Reading the interface of a minibinder with a halobacterial metallophosphoesterase

The starting design is a 67-residue minibinder that lays a strand, a loop and a helix against its target, a metallophosphoesterase from Halobacteria.

Target sequence: MIYVVSDLHLEHGNIIEYCDRPFESVGEMNRTLVENWNDVVGPNDTVLFLGDLVPFEDREHVVLNWLDELEGTIVFVEGNHDEAIPITSHEFLTYETTNVDLYLTHYPRDIPDDWNGWGIYGHHHNNDVERYPFVDPAKRRINASVELVGFEPVPIPELVGYIEEKRHLVVRPGTEREDALQSSL

Starting design: DDDDVEETIRIRFPQLKMTIEMIVDEDDDGDVDVRFNVTVEDDDVNEETIEIALSLYRNLLELYRAR

The two are predicted to dock like this:
């Protein structure tokens, strides 16, 4: 399976308050994020990670230790706070199919104006869900920030399904992806 | 009209100078042609590039089989 997720912010205790993450400590957050990832991602799977894994960390061996705890093959798109990435950092990826074309990057502003497909990005978390919702068919954009996807990697076929169904999905702080799907009126 | 069904998945990695694609083409006789292409435009292919290519090859094959 090929998955997408962004902005884990491992070891970033302040993110809990900034994004209303449902964790009591950075230790609980880190453990839960790793467990959620490894519960869905197997050793033969691929994750397209859209940046900000261990933000502000400048020691490569610390970042490598976190990468070693995460199952699957990780393709790393560089975020704005990734300082010491011990694997290849990409500026963007493209994923093109017969029906849907995807541009995957960290910042939504980096998606070319002449891109005719959809863009998938991170960076914005749940801080402005009216402008940067989980799925926006009008703008042809998906915000894959971890807060909006239930704190776990999301299969690409699931995202393609939302695109083809023309879903408009807004996930507010403290709401899970499953709850947003049920309340899509 | 399913006799012209051409399904493609193409993944581009500019930093690795790599493109991975799967093309499925079914002709009028019901013959299915499945082609996997991996193109790397770099003289030095590193271990990471190979690992990504192999992982995605398996993932794309499994995606096709699930259809």
């Amino acid at each position: 399976m090929i998955y997408v997720v962004s902005d884990l912010h491992l070891e970033h205790g302040n993110i809990i308050e900034y994004c209303d993450r449902p964790f009591e400590s950075v230790g609980e957050m880190n453990r839960t994020l790793v467990e959620n990832w490894n519960d869905v991602v197997g050793p033969n799977d691929t994750v397209l990670f859209l940046g900000d894994l261990v933000p502000f960390e400048d020691r490569e061996h610390v970042v490598l230790n976190w990468l070693d705890e995460l199952e699957g093959t990780i393709v790393f798109v560089e975020g704005n706070h990734d300082e010491a990435i011990p694997i290849t950092s990409h500026e963007f990826l493209t994923y093109e199919t017969t029906n849907v074309d995807l541009y995957l990057t960290h910042y939504p502003r980096d998606i070319p104006d002449d891109w005719n497909g959809w863009g998938i990005y991170g960076h914005h978390h749940n801080n402005d869900v009216e402008r940067y919702p989980f799925v926006d068919p009008a703008k042809r954009r998906i915000n894959a920030s971890v807060e909006l996807v239930g704190f776990e990697p999301v299969p690409i076929p699931e995202l393609v399904g939302y695109i083809e169904e023309k879903r408009h999905l807004v996930v507010r702080p403290g709401t899970e992806r499953e709850d947003a799907l049920q309340s899509s009126l | 009209d399913d006799d012209d069904v051409e399904e493609t998945i193409r993944i581009r990695f500019p930093q690795l100078k790599m493109t991975i694609e799967m093309i499925v083409d079914e002709d009028d006789d019901g013959d299915v042609d499945v082609r996997f292409n991996v193109t790397v435009e770099d003289d030095d292919v590193n271990e990471e590039t190979i690992e990504i290519a192999l992982s995605l090859y398996r993932n794309l094959l499994e995606l096709y089989r699930a259809r």

All structures and effects on binding here come from a predictive model, and none is measured.

The binder's first strand pairs with a target strand, its T8, R10 and R12 making backbone hydrogen bonds to target T98, E96 and T94. The following loop rests on target T88, H90 and F92. The helix runs past target V75 and T73 toward target M1, I2, N44 and T46. Below, residues belong to the binder unless marked as the target's.

The starting design is the current lead. Its E7 grazes target T98, L16 meets target T88 and H90, I52 covers target V75, and N59 hydrogen-bonds to target N44 and T46. What do E7V, L16H, I52H and N59I do together?

Prediction: The modelled interface deteriorates sharply, and the mutant has no reliable placement. Putting polar histidine against valine and removing the hydrogen-bonding amide at 59 are both plausible causes.

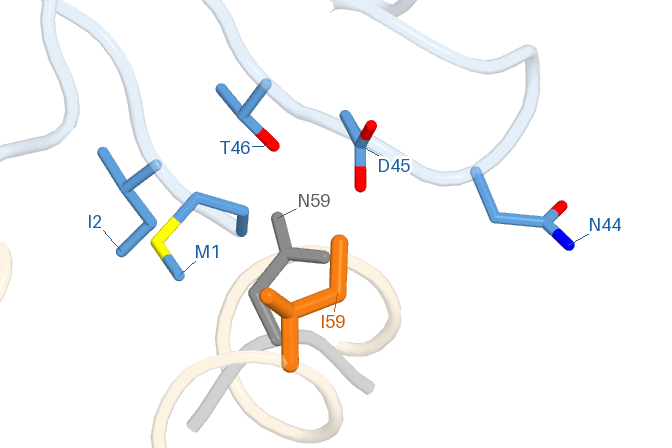
N59I is overlaid on the lead's pose near target M1, I2, N44 and T46, with the old side chain gray, the new one orange and target residues blue. Here and below, any dashes link polar atoms that lie close in one sampled model; the text counts only contacts that most of the models share.

E6 brushes target T98, T8 and R10 pair with the target strand, and Q15 lies against target T88 and H90. How does a mutant with E6H, T8Q, R10H and Q15H fare?

Prediction: It scores below the lead. Strand pairing survives, but H15 makes only faint contact, L16 leaves target T88, and S55 loses its bond to target T73. These losses may outweigh new helix contacts with target M1 and I2.

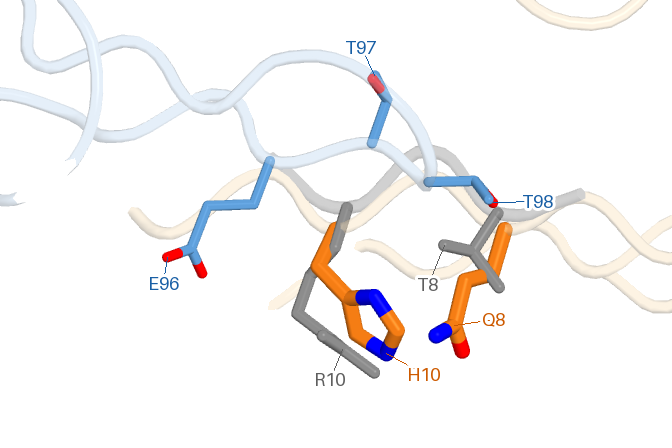
T8Q and R10H are shown beside target E96, T97 and T98.

L56 touches target I2 and T46, while N59 sits against target M1 and I2 and bonds to target N44 and T46. What follows from L56M and N59S?

Prediction: The modelled interface improves, and this mutant becomes the current lead. M56 keeps the same partners, while S59 retains the hydrogen bonds and adds one to the backbone of target M1. E48, S55 and R58 also gain contacts. Smaller serine may let the helix settle closer, although the two substitutions are not tested apart.

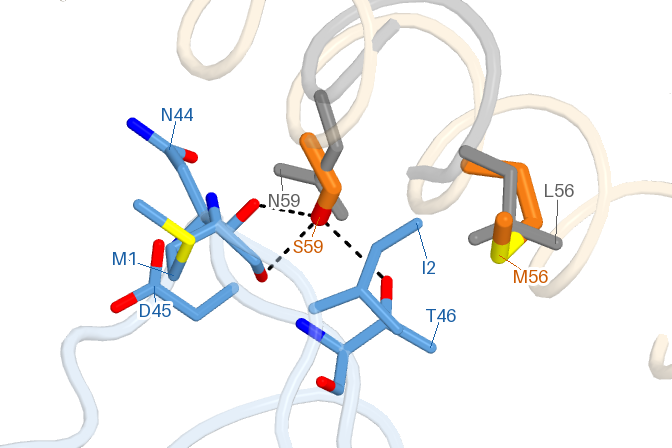
N59S and L56M are shown with target M1, I2, N44 and T46.

R12 pairs through its backbone with target T94, and L63 touches target P157. What about R12K with L63M?

Prediction: The pair is predicted to strengthen binding and is carried forward. K12 preserves the pairing, and M63 reaches target M1 and I2 as well as P157. Flexible methionine may cover this nonpolar patch better, though K12 could also contribute.

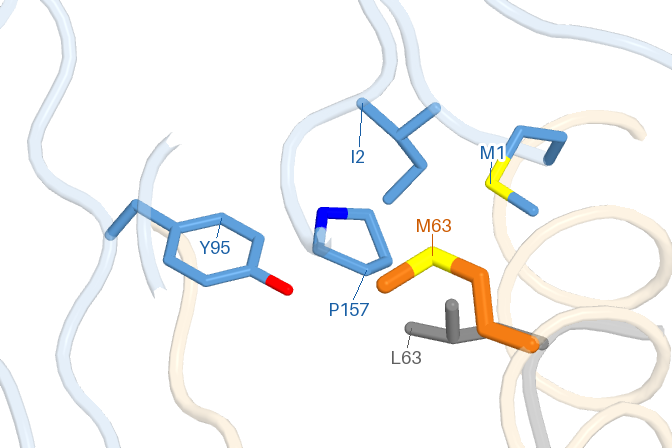
L63M is shown among target M1, I2, Y95 and P157.

On the helix, R58 leans on target N44 and L60 on target I2. How do R58K and L60Q compare?

Prediction: The mutant underperforms in silico. K58 still meets target N44, but Q60 hardly reaches target I2, and I9 loses target T97. A polar amide is probably a poorer partner for isoleucine than leucine is.

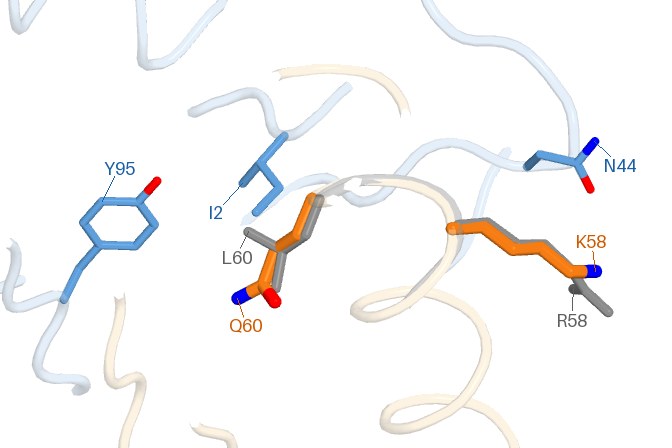
L60Q and R58K appear with target I2, N44 and Y95.

T8 bonds to target T98, I9 touches target Y95 and T97, and F13 and I52 share target V75. What happens with T8V, I9V, F13Y and I52V?

Prediction: This mutant scores far below the lead. The side-chain hydrogen bond at 8 disappears, yet most contacts persist, Y13 adds target H90, and K12 forms a salt bridge with target E96. The contacts do not explain so large a drop.

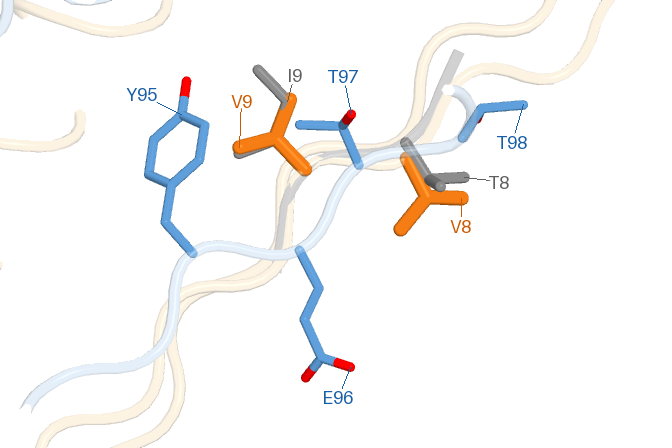
T8V and I9V lie along target Y95 to T98.

T8 holds target T98 through both backbone and side chain, and I11 rests on target Y95. Do T8I and I11L change anything?

Prediction: The mutant scores about level, and the lead stays. I8 keeps the backbone pairing and L11 keeps target Y95, suggesting that the threonine hydroxyl is dispensable.

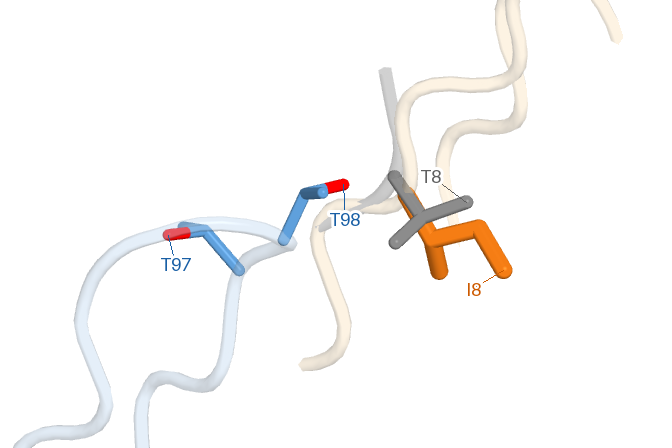
T8I is shown next to target T97 and T98.

Q15 contacts target T88, S89 and H90, while S55 hydrogen-bonds to target D45, T46 and T73. What comes of Q15K and S55A?

Prediction: They are predicted to weaken binding. K15 keeps target T88 and H90, and A55 touches target T73, but the hydrogen bonds at 55 vanish, and L16, E48 and I52 each lose a contact. The missing hydroxyl is a likely cause.

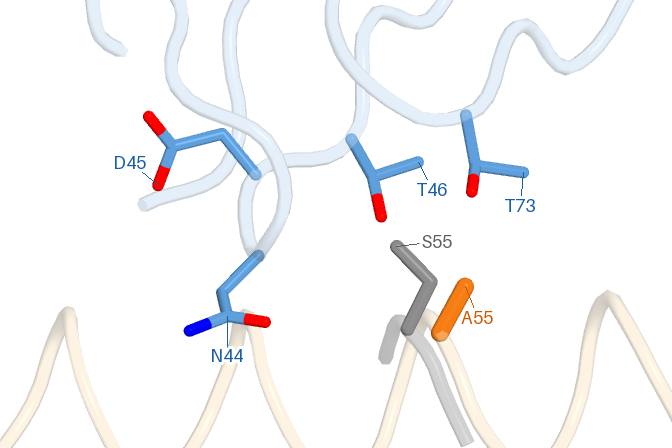
S55A faces target N44, D45, T46 and T73.

I11 meets target Y95, M56 meets target I2 and T46, S59 bonds to target M1, N44 and T46, and E62 skims target M1. Where do I11L, M56A, S59Q and E62S leave the design?

Prediction: It is expected to be a much weaker binder, and the model finds no trustworthy pose. Since I11L was tolerated earlier, suspicion falls on the helix, where glutamine may be too long for the space at 59.

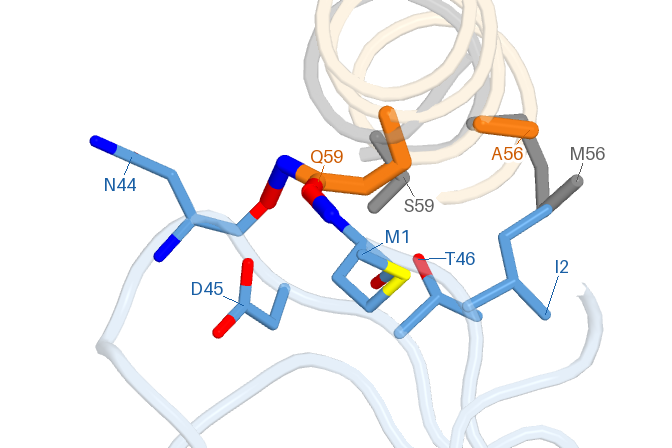
S59Q and M56A are drawn with target M1, I2, N44 and T46.

Q15 lies along target T88 to H90, and S55 bonds to target D45, T46 and T73. What if the substitutions are Q15L and S55Q?

Prediction: The modelled interface deteriorates severely, leaving no dependable pose. Glutamine can hydrogen-bond, but may not fit where serine does. A cost from L15 cannot be excluded.

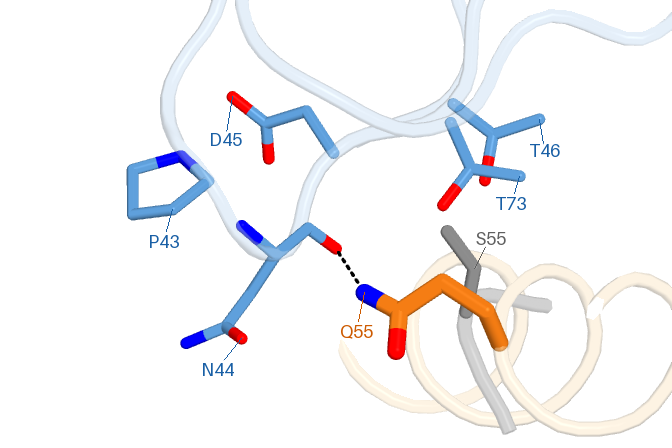
S55Q is drawn near target D45, T46 and T73.

With Q15 on that same target loop and E62 just reaching target M1, what do Q15K and E62D bring?

Prediction: Predicted binding is essentially unchanged, so neither is kept here. D62 sits near the like charge of target D45, while K12 gains a salt bridge to target E96 and F13 gains target H90. These effects may cancel.

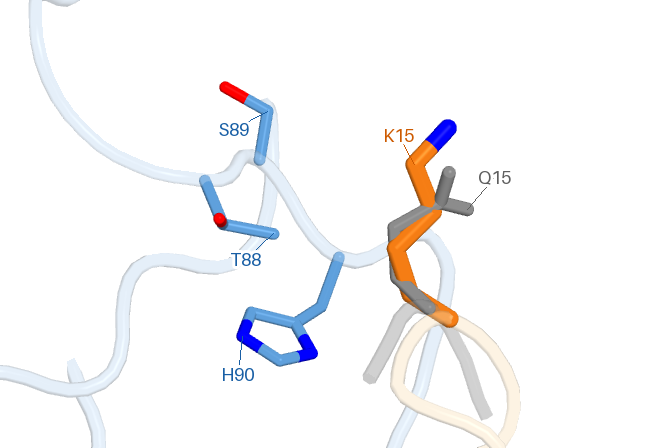
Q15K appears beside target T88, S89 and H90.

I9 touches target Y95 and T97, Q15 target T88 to H90, I52 target V75, and M56 target I2 and T46. How does the combination I9T, Q15K, I52V and M56A do?

Prediction: It outperforms the lead in silico and replaces it. T9 and V52 keep their partners, K15 now reaches target E91, A56 only grazes target T46, and F13 loses target L93. Lysine near glutamate may help, as may a slimmer helix face. However, Q15K, I52V and M56A each appeared in mutants that did not advance, so the credit belongs to the combination.

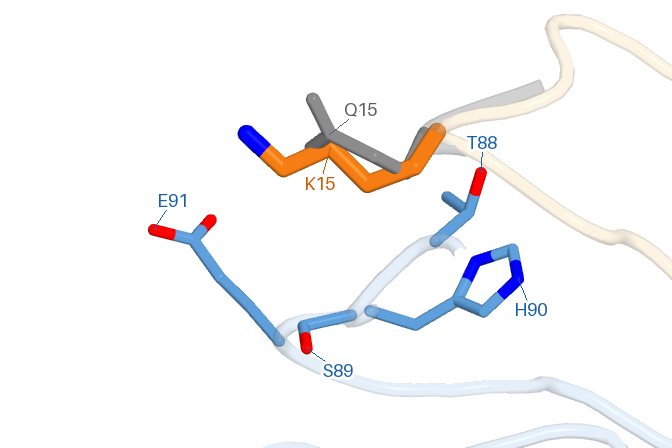
Q15K is shown with target T88, S89, H90 and E91.

E6 lightly contacts target T98, and S59 bonds to target M1, N44 and T46. What is the effect of E6R and S59G?

Prediction: The modelled interface holds roughly steady, and the lead is retained. R6 stays peripheral, while G59 gives up the hydrogen bonds and only brushes target M1 and I2. Small size may therefore matter more at 59 than bonding does.

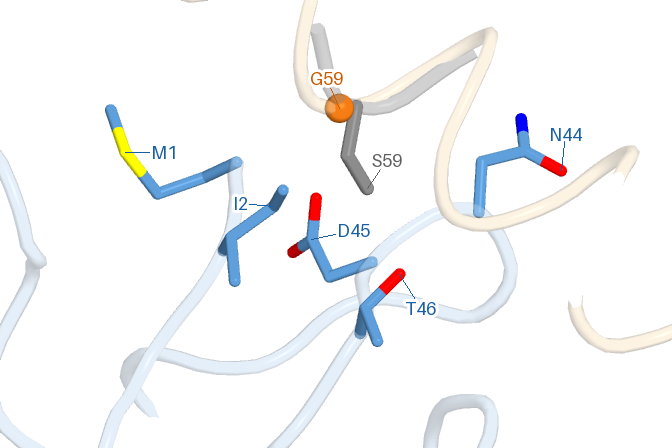
S59G appears with target M1, I2, N44 and T46.

P14 rests on target F92, K15 and L16 share target T88 and H90, and V52 meets target V75. What results from P14Q, K15Q, L16T and V52F?

Prediction: Binding is predicted to weaken greatly, and the binder's position becomes uncertain. The rewritten loop may lose its shape, or bulky phenylalanine may push the helix away.

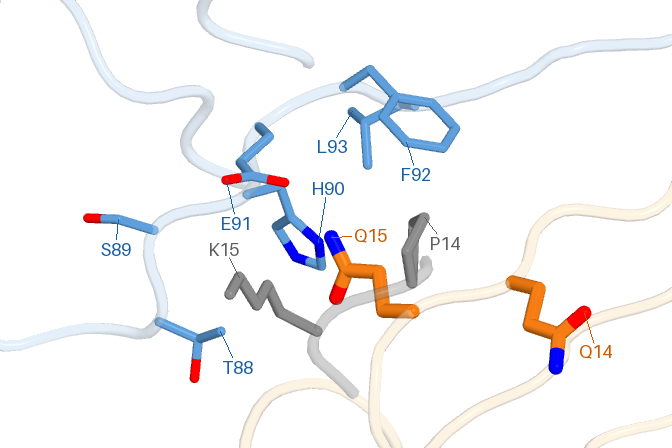
K15Q and P14Q are overlaid on the lead's pose by target T88 to L93.

I11 contacts target Y95, K12 pairs with target T94, P14 touches target F92, and S55 bonds to target D45, T46 and T73. How about I11T, K12R, P14I and S55N?

Prediction: The mutant scores far below the lead and cannot be placed with confidence. Crowding at 55 would fit the S55Q mutant too, though the strand and loop substitutions may share the blame.

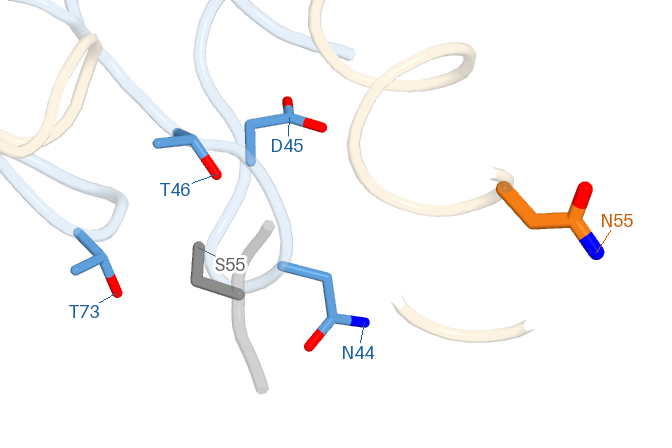
S55N is overlaid on the lead's pose near target D45, T46 and T73.

I11 lies on target Y95, F13 and V52 flank target V75, and E48 hydrogen-bonds to target T88. What do I11L, F13N, E48R and V52E produce?

Prediction: A far weaker binder is expected, with no settled pose. Asparagine and glutamate probably suit the nonpolar target V75 poorly, and arginine cannot accept hydrogen bonds as E48 can.

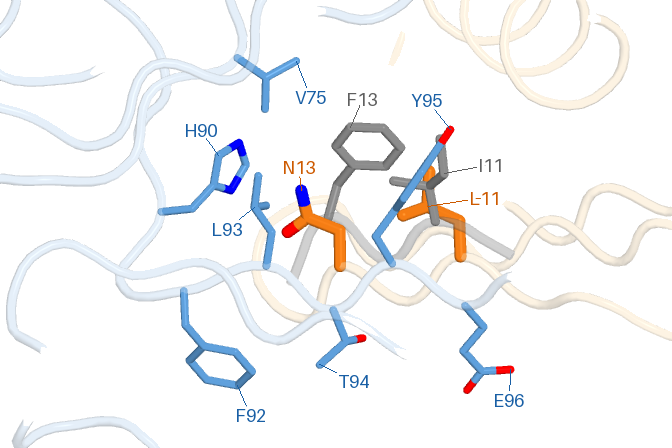
F13N and I11L are drawn with target V75, H90, L93 and Y95.

E51 skims target T73, while S59 nestles against target M1, I2, N44 and T46. How does the design respond to E51S and S59L?

Prediction: It underperforms badly in silico, without a credible pose. Leucine probably crowds the target backbone, in keeping with the mutants carrying isoleucine or glutamine at 59.

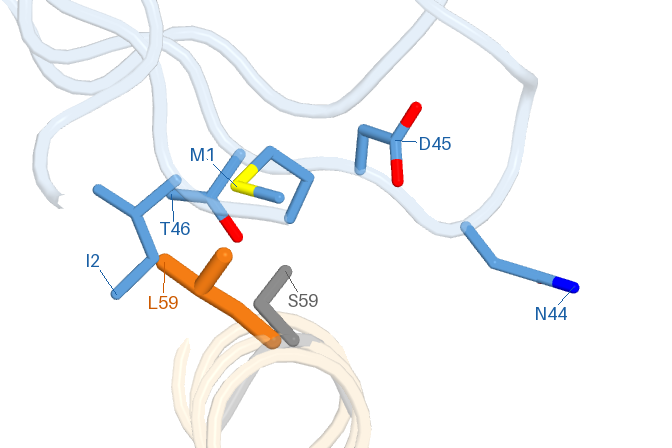
S59L is overlaid on the lead's pose beside target M1, I2, N44 and T46.

P14 touches target F92, and R58 touches target N44. What happens with P14L and R58M?

Prediction: The modelled interface deteriorates. Both residues keep their partners, so the contacts offer no explanation. Proline's rigidity or arginine's polarity may be missed.

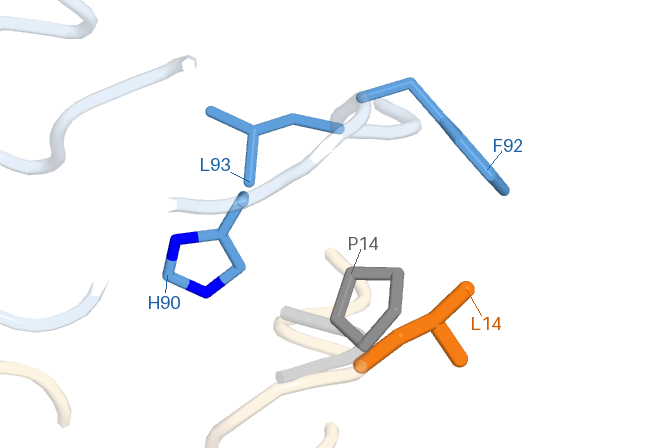
P14L is shown near target H90, F92 and L93.

The best design overall carries I9T, R12K, Q15K, I52V, L56A, N59S and L63M. It scores far above the start, with a confidently predicted interface.

Final design: DDDDVEETTRIKFPKLKMTIEMIVDEDDDGDVDVRFNVTVEDDDVNEETIEVALSAYRSLLEMYRAR

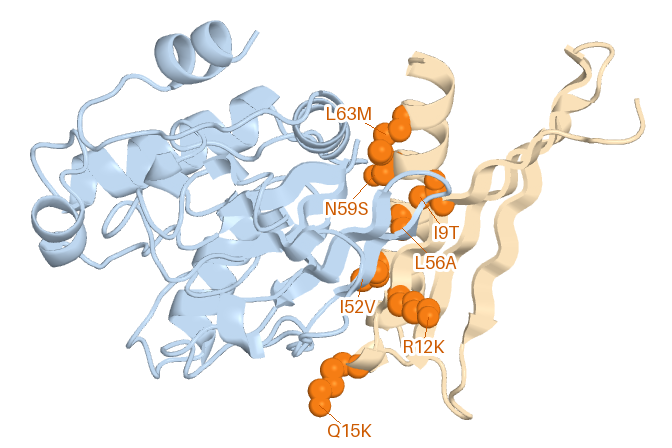
The final complex shows the target in pale blue and the binder in pale orange, with side chains that differ from the start as orange spheres.

The predictions favor a strand whose backbone at 8, 10 and 12 pairs with target T98, E96 and T94, with a nonpolar residue at 11 against target Y95. In the loop, they favor P14 on target F92, K15 reaching target E91, and L16 on target T88 and H90. Around target V75 they favor F13 and a modest aliphatic residue at 52, with E48 bonding to nearby target T88.

Along the rest of the helix, they favor serine at 55, serine or glycine at 59, and nonpolar side chains at 60 and 63 against target I2, while alanine can suffice at 56. Because substitutions always came in groups, these preferences are inferences. The predictions argue against polar replacements at 13, 52 and 60, against losing the proline at 14, and especially against larger side chains at 55 and 59, where the helix lies close to the target backbone.